Target, a nucleotidyltransferase family protein from Lactobacillales: MDEEQLKTLLLANEPISRILTIIRDLKLSDAWLCAGTLRNFIWNYLSGKPAFDKETDIDVVFFDQTISYEKTLRIEKELQAAYPAYQWELKNQIYMHVHSPNTEPYHNSCDAIAKYPEKCTALAARINDKGKLELFLPYGLEDIVQFKVAPTPHFLADEERMRVYQQRLLKKHWQNKWPQLQFLKGD

Starting binder, a 69-residue minibinder: MTAYEEYLEVFYNPDKSPNESMEMLEKVADEGTKEEFLKAYKIFSSYSEAVLGYFAKKIEKAYKKVMSQ

Backbone model:
Amino acid sequence: MDEEQLKTLLLANEPISRILTIIRDLKLSDAWLCAGTLRNFIWNYLSGKPAFDKETDIDVVFFDQTISYEKTLRIEKELQAAYPAYQWELKNQIYMHVHSPNTEPYHNSCDAIAKYPEKCTALAARINDKGKLELFLPYGLEDIVQFKVAPTPHFLADEERMRVYQQRLLKKHWQNKWPQLQFLKGD
Amino acid sequence: MTAYEEYLEVFYNPDKSPNESMEMLEKVADEGTKEEFLKAYKIFSSYSEAVLGYFAKKIEKAYKKVMSQ
């Protein structure tokens, strides 16, 4: 699977195409479908399973210093009410850096995504201003298509972040769904 | 696992929300030591004022509960 094949698969999947359109129509600044939504899609597809899993979270991020936490929650509740088939999770990245130890404020959504715990989670998609599907793949697709789980450089660089990474993997139980996963320490 | 240890796992989890972190801070207020609560509270205070303002009543209630013991 390469980038063009992934774009084709995402656009051909009716739930994903609809979700991308909904996110575009929110008109939120720097908004992306990201993380587990795309990771799980790819791993399911490569495993011969239905690519879109109705039980997956729909991870939506944006970056806007002018939108309060209360407004973010209101928008999320409106999404959940309007599209109850999907498990929406909406996060403004201006406050999420505190969830990763010793992390400076992010500059935009892509900066935040590139600093997620795993390379396989650090990916995103959106419909851009020209109506085209745009991917953000700071670490490419090589690790994710090989079922490799490795920390991002940001997590690898700090012991407290690596402790979070390891505890996160223990709680996720990903090998129950994808037994071919290979867990790498990085370095 | 202590309530404080669970709080740290929730707070330092990019998949979790500020609301989930607030719920765990309340659990530390109920089940943890005063020292554990003050540590959790200091970490929680790293959020922006927009987030802290949203939870202000819950934070105040939890803080007063612990400090009255």

The site on the target includes S68, Y69, E70 and L73 around the start of a helix, the strand residues E89 and K91, and a stretch running from Y95 through V98 and H99 to P101. It also takes in the loop residues Y116 and P117, and a helix bearing Q167, R168, K171 and K172.

All structures and outcomes here come from computation, so they are plausible predictions that no measurement has checked. Mutations are always in the binder, and each mutant is compared with the parent sequence, meaning the best design up to that point.

## Mutant 1: N13D

Where does N13D land relative to the starting binder? Far above it in predicted binding.

The starting binder has no reliable modelled position on the target. With aspartate at loop position 13 it settles into place, forming a salt bridge with the target's K171 and a hydrogen bond from its backbone to H99. Asparagine and aspartate are nearly the same size, so the likely benefit is the negative charge, which suits this lysine- and arginine-rich helix. N13D enters the parent sequence.

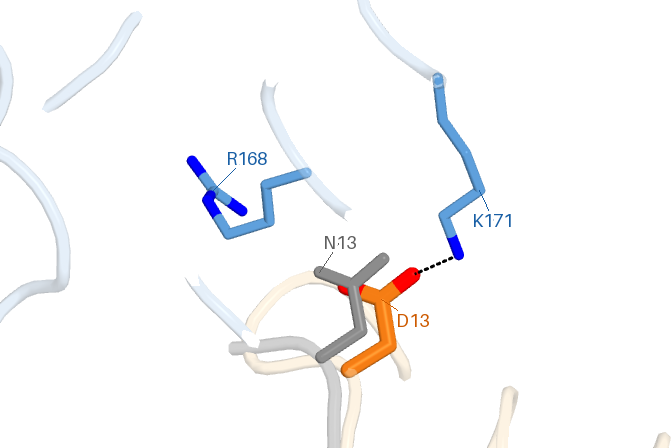
N13D beside the target's R168 and K171, with the old side chain in gray, the new one in orange and target residues in blue. Dashes in these pictures mark polar contacts in a single prediction; a bond that most other predictions lack is treated as absent in the text.

## Mutant 2: K16L and P18D

Do K16L and P18D together strengthen binding? No, predicted binding gets much weaker.

In the parent sequence, P18 in the binder's second helix rests against the target's Y69 and Y95. Aspartate there hydrogen-bonds to Y69 and H99 and still touches Y69, but leaves Y95. In the loop, the backbone hydrogen bond of residue 16 switches from the target's H99 to K91.

The binder's F11 and Y12 gain contacts, while its N19 and F55 lose theirs with Y69, and D15 loses its backbone bond to K91. A charge may fit poorly against the two tyrosine rings, though either mutation could be responsible. Neither is kept.

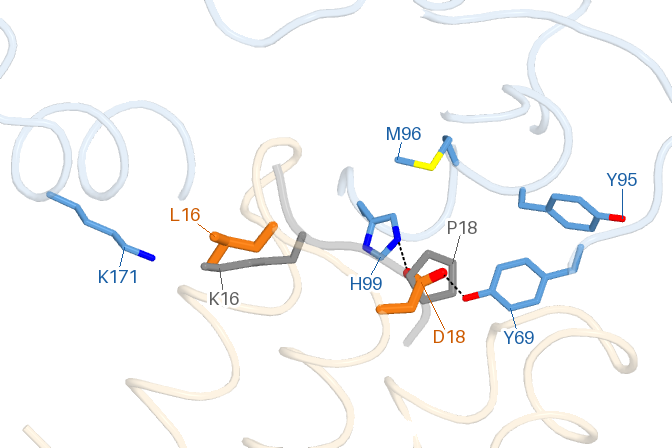
K16L and P18D with the target's Y69, Y95, M96, H99 and K171.

## Mutant 3: E9V

Does E9V hurt binding? No, the prediction is essentially unchanged.

E9, in the binder's first helix, only grazes the target's Q167 and K171. Valine makes closer contact with both, while the binder's K16 ends up near the like-charged K171. These effects may cancel, or position 9 may simply matter little. The parent sequence retains E9.

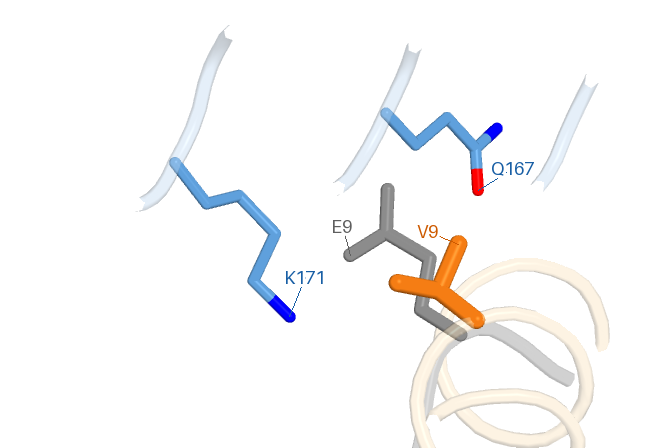
E9V next to the target's Q167 and K171.

## Mutant 4: P14M and K16Y

Would P14M with K16Y hurt the binder's grip? No, the pair is predicted to improve it.

P14 lies against the target's P117 and R168. Methionine at this loop position reaches Y116 and P117, and its backbone hydrogen-bonds to K91. Y16 preserves the backbone bond to H99 that K16 makes, and the binder's F11 gains one to the same histidine.

A flexible, nonpolar side chain plausibly fits well against the two target rings, and removing a lysine may ease repulsion from the basic surface nearby. The credit cannot be divided, and both mutations are carried forward.

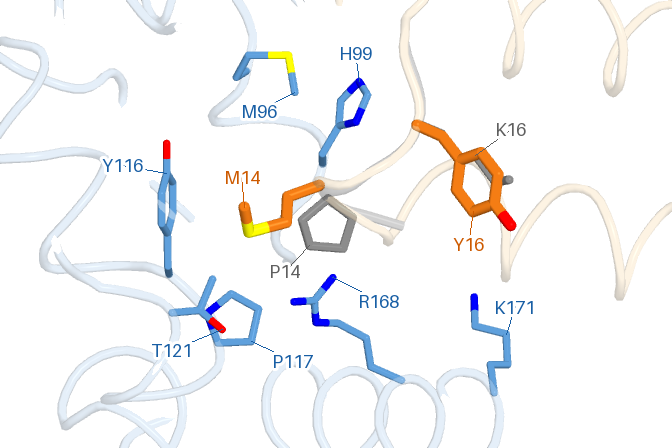
P14M and K16Y among the target's M96, H99, Y116, P117, T121, R168 and K171.

## Mutant 5: M14W and S46F

If the parent sequence acquires M14W and S46F, which way does binding move? Sharply downward, in the model.

W14 keeps methionine's contacts with the target's K91, Y116 and P117, touches F155 and hydrogen-bonds to S100. In the binder's third helix, F46 sits against the target's V98 just as serine does. The binder's Y16 and Y47 also gain contacts, but D13 loses a salt bridge that it makes with R168 in the parent sequence.

The extra bulk may push the loop out of its preferred position, although this pair alone cannot show which mutation is at fault. Both are dropped.

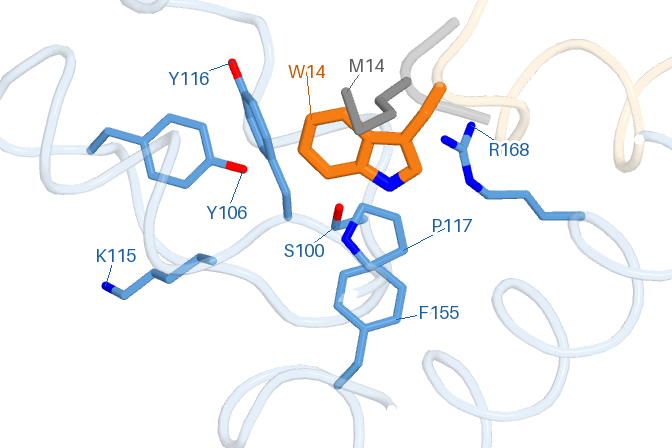
M14W with the target's S100, Y106, K115, Y116, P117, F155 and R168.

## Mutant 6: D15S and P18L

Assume D15S and P18L are introduced. Is binding predicted to drop? Yes, steeply.

The binder no longer finds a dependable pose, so only the old contacts can be read. D15 forms salt bridges with the target's R168 and K172 and a backbone hydrogen bond to K91, while P18 lies against Y69 and Y95. Serine cannot replace the charge, and leucine lacks proline's compact ring and backbone constraint. Either loss could matter, and the parent sequence stands.

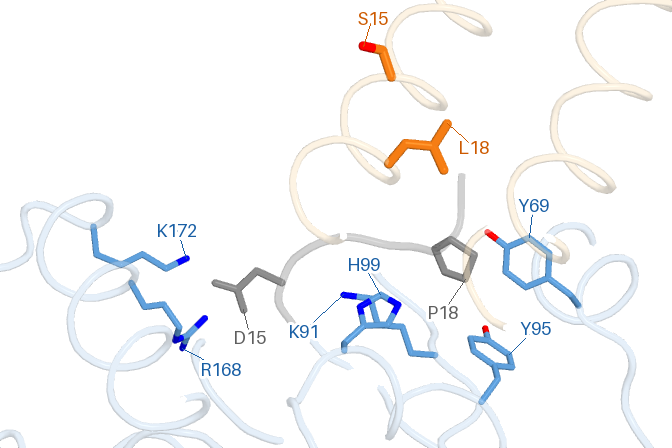
D15S and P18L laid onto the earlier pose, with the target's Y69, K91, Y95, H99, R168 and K172.

## Mutant 7: Y54E

Where does Y54E land relative to the parent sequence? Below it in predicted binding.

Y54, in the binder's fourth helix, covers the target's Y69, E70 and L73. Glutamate still touches Y69 and E70 and hydrogen-bonds to their backbone, and the binder's S17 picks up contacts with Y69. However, E54 misses L73 and brings a negative charge close to E70. Lost nonpolar contact and charge repulsion probably outweigh the new bonds, and Y54 stays.

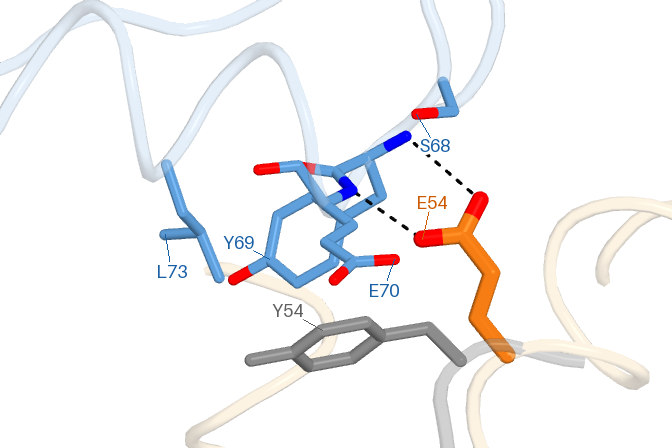
Y54E beside the target's S68, Y69, E70 and L73.

## Mutant 8: Y54R and F55V

Do Y54R and F55V strengthen binding? No, it is predicted to be far weaker.

The model cannot place this mutant with any certainty. In the parent sequence both binder rings press on the target's Y69, with Y54 also covering E70 and L73. Arginine could in principle pair with E70, but removing both rings probably sacrifices too much packing. The two effects are not separated, and neither mutation is adopted.

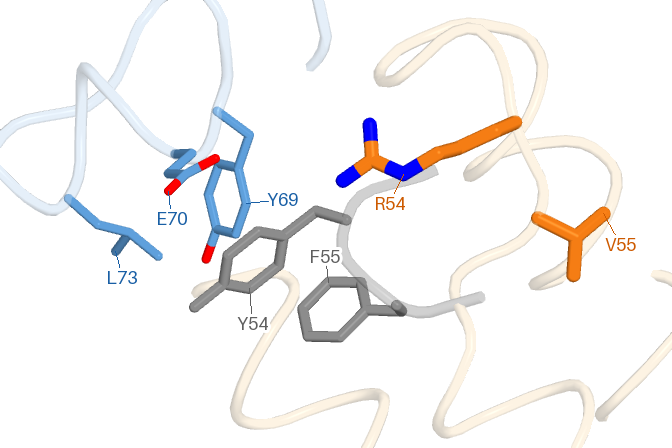
Y54R and F55V laid onto the earlier pose, with the target's Y69, E70 and L73.

## Mutant 9: M14W

Does M14W on its own hurt binding? Yes, the predicted loss is large.

Tryptophan retains the backbone hydrogen bond to the target's K91 and the contact with Y116, but trades P117 for H99. This mutation is therefore enough to produce a fall like that of mutant 5, without S46F. Since W14 does touch P117 there, the shared problem is more likely the fit of a large, rigid ring than any one missing contact. M14 remains.

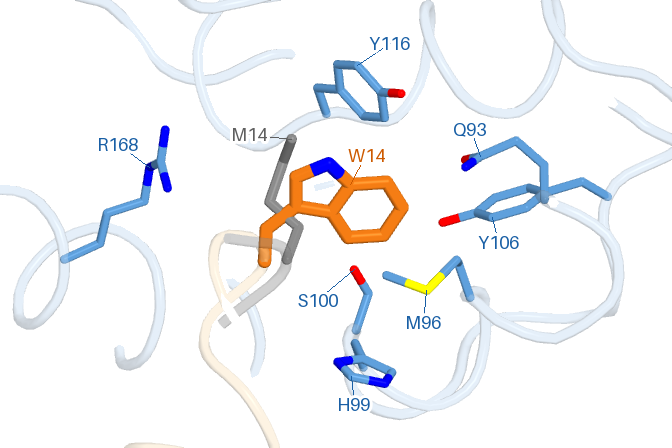
M14W among the target's Q93, M96, H99, S100, Y106, Y116 and R168.

## Mutant 10: E9D

Would E9D weaken the binder's grip? No, binding is expected to hold steady.

In the current parent sequence, the backbone of E9 hydrogen-bonds to the target's K171. Aspartate keeps that bond, nestles against the lysine and adds a salt bridge. An exposed ion pair often gains little over contact with water, and the similar result with valine suggests a tolerant position. E9D is not carried forward.

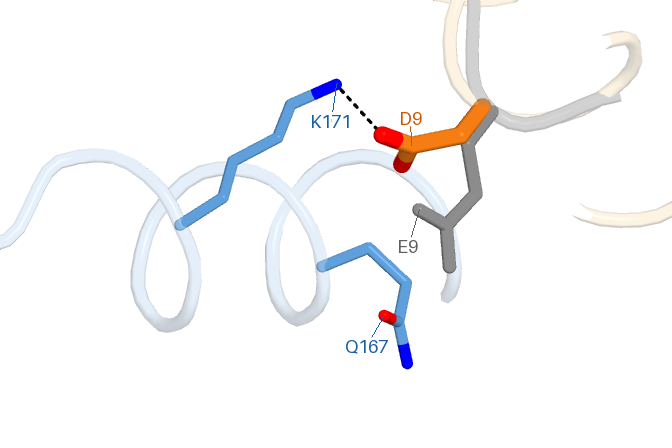
E9D next to the target's Q167 and K171.

## Mutant 11: E9R and M14R

If the parent sequence takes on E9R and M14R, where does binding go? A long way down, according to the prediction.

R9 loses the backbone bond to the target's K171 and only brushes that residue and Q167. R14 keeps methionine's contacts and adds a hydrogen bond to Y116, while the binder's Y16 and Y47 gain contacts with K91 and Y95, respectively.

These contacts do not account for so large a fall. Charge might, because the mutant removes an acid and adds two arginines near the target's basic helix. Both mutations are set aside, with their separate effects unknown.

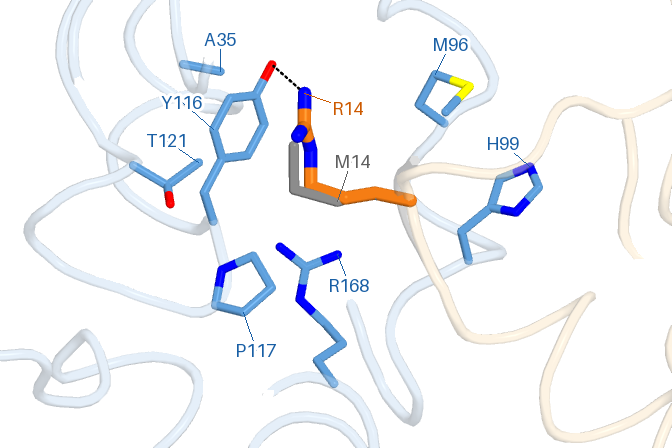
M14R with the target's A35, M96, H99, Y116, P117, T121 and R168.

## Mutant 12: F11P

Suppose F11P is introduced. Is binding predicted to fall? Yes, by a wide margin.

F11, in the binder's first helix, leans on the target's V98 and hydrogen-bonds through its backbone to H99. Proline still bonds to H99, but the V98 contact disappears, and the binder's neighbouring Y12 stops touching H99. Proline also lacks the amide hydrogen that a helix normally uses, so local distortion may compound the loss of the ring. F11 is retained.

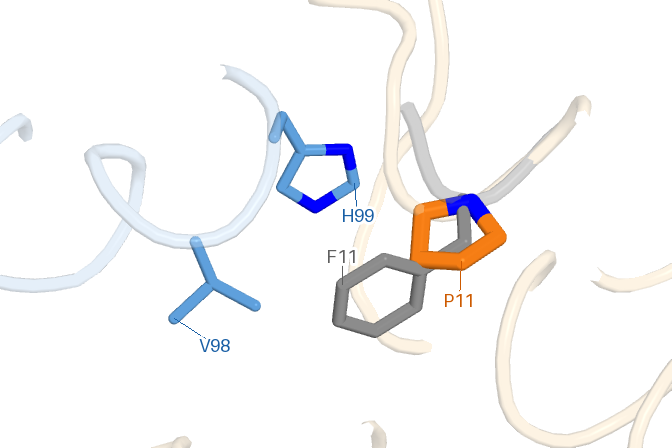
F11P beside the target's V98 and H99.

## Mutant 13: M14W and D15W

Where does the combination of M14W and D15W land? Below the parent sequence in predicted binding.

W14 contacts the target's Y116, P117, T121 and R168, and its backbone bonds to H99 instead of K91. W15 lies against D59, V61 and K91, hydrogen-bonds to E89 and keeps the backbone bond to K91. The binder's E9 gains a salt bridge to K171, and N19 a hydrogen bond to Y69.

The cost is the salt bridges from D15 to R168 and K172, and from D13 to R168. The decline is milder than with M14W alone, so the new surface covered by W15 may compensate in part. Neither mutation is kept.

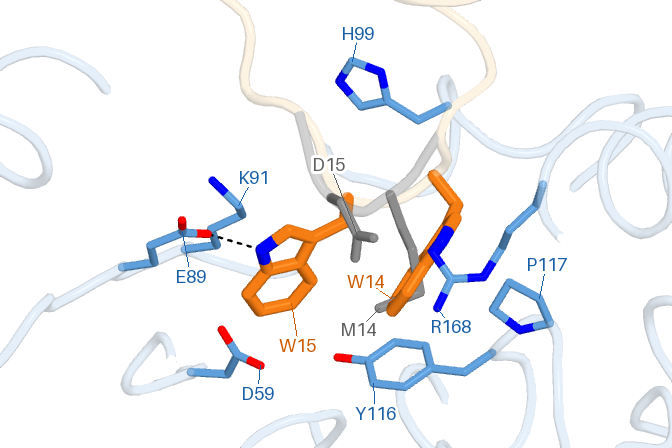
M14W and D15W with the target's D59, E89, K91, H99, Y116, P117 and R168.

## Mutant 14: D13S

Does D13S strengthen binding? No, modelled binding becomes much weaker.

D13 lies against the target's R168 and forms salt bridges with both R168 and K171. Serine loses these contacts and merely skims H99, and a new backbone bond from the binder's Y16 to K91 does not make up for it. Neutral asparagine and serine both fare far worse than aspartate here, which points to the charge as the key feature. D13 stays.

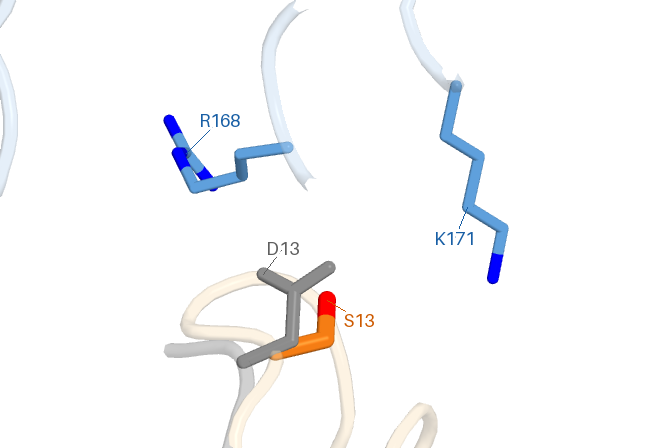
D13S beside the target's R168 and K171.

## Mutant 15: A50D

Does A50D hurt binding? No, it is predicted to help.

A50, in the binder's fourth helix, scarcely reaches the target's Y69. Aspartate sits against S68 and hydrogen-bonds to the backbone of Y69, although the binder's Y12 loses contact with H99. Backbone amides at the start of a helix lack partners within it, so a short acidic side chain probably serves as a cap. Unlike Y54E, this mutation makes such a bond without giving up an aromatic ring. A50D joins the parent sequence.

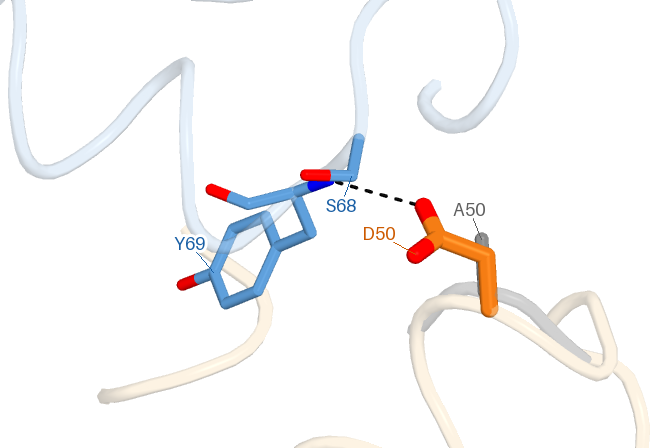
A50D next to the target's S68 and Y69.

## Mutant 16: Y54W

Would Y54W hurt the binder's grip? No, predicted binding stays about level.

Tryptophan covers the same target residues as tyrosine: Y69, E70 and L73. Elsewhere in the binder, Y12 regains contact with H99 and M14 loses its backbone bond to K91. This patch seems to accept either aromatic ring, with no benefit from the larger one. The parent sequence keeps Y54.

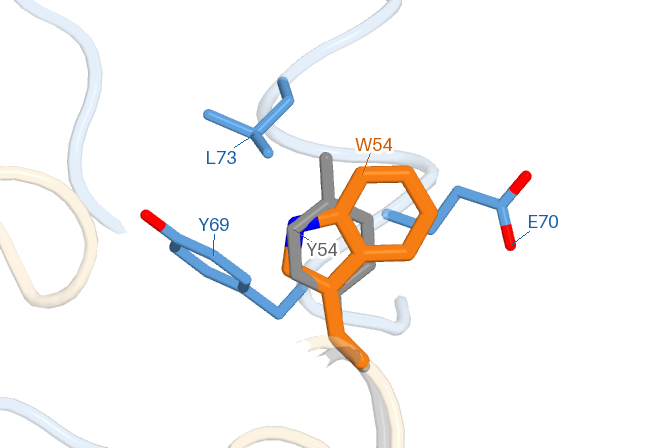
Y54W against the target's Y69, E70 and L73.

## What the target wants

The best design overall is mutant 15, which carries N13D, P14M, K16Y and A50D: MTAYEEYLEVFYDMDYSPNESMEMLEKVADEGTKEEFLKAYKIFSSYSEDVLGYFAKKIEKAYKKVMSQ

Its predicted binding is far better than that of the starting binder, and its interface is modelled with confidence.

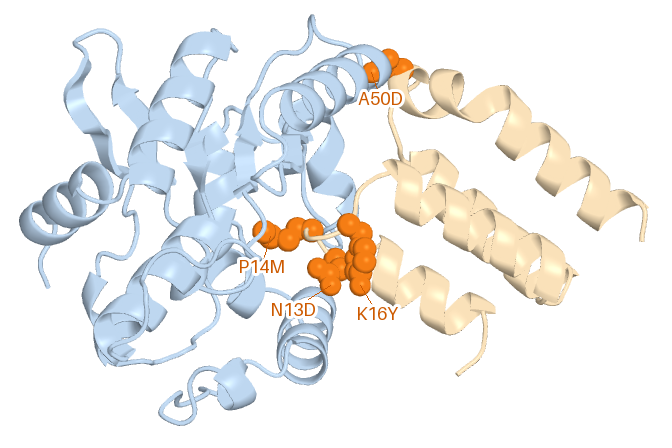
The whole final complex, with the target in pale blue, the binder in pale orange and side chains that differ from the start as orange spheres.

The predictions favor an acidic binder loop facing the target's R168, K171 and K172. D13 has the clearest support, and D15 adds salt bridges, though it is never changed alone. Between them, flexible, nonpolar M14 fits against the target's Y116 and P117, as part of a favorable pair with Y16. The loop's backbone hydrogen-bonds to the target's K91 and H99.

They also favor nonpolar packing along the rest of the site. The binder's F11 and Y47 cover the target's V98, while P18, V51, Y54 and F55 gather around Y69. Position 54 suits tyrosine or tryptophan, and position 50 suits an aspartate that can bond to the backbone of Y69. Position 9 accepts glutamate, aspartate or valine.

The predictions argue against a neutral residue at 13, tryptophan at 14, proline at 11 and glutamate at 54. On the weaker evidence of paired mutations, they also discourage adding arginines near the target's basic helix, replacing P18, or removing both rings at 54 and 55. Extra contacts alone are a poor guide, since several mutants gain them and still lose predicted binding.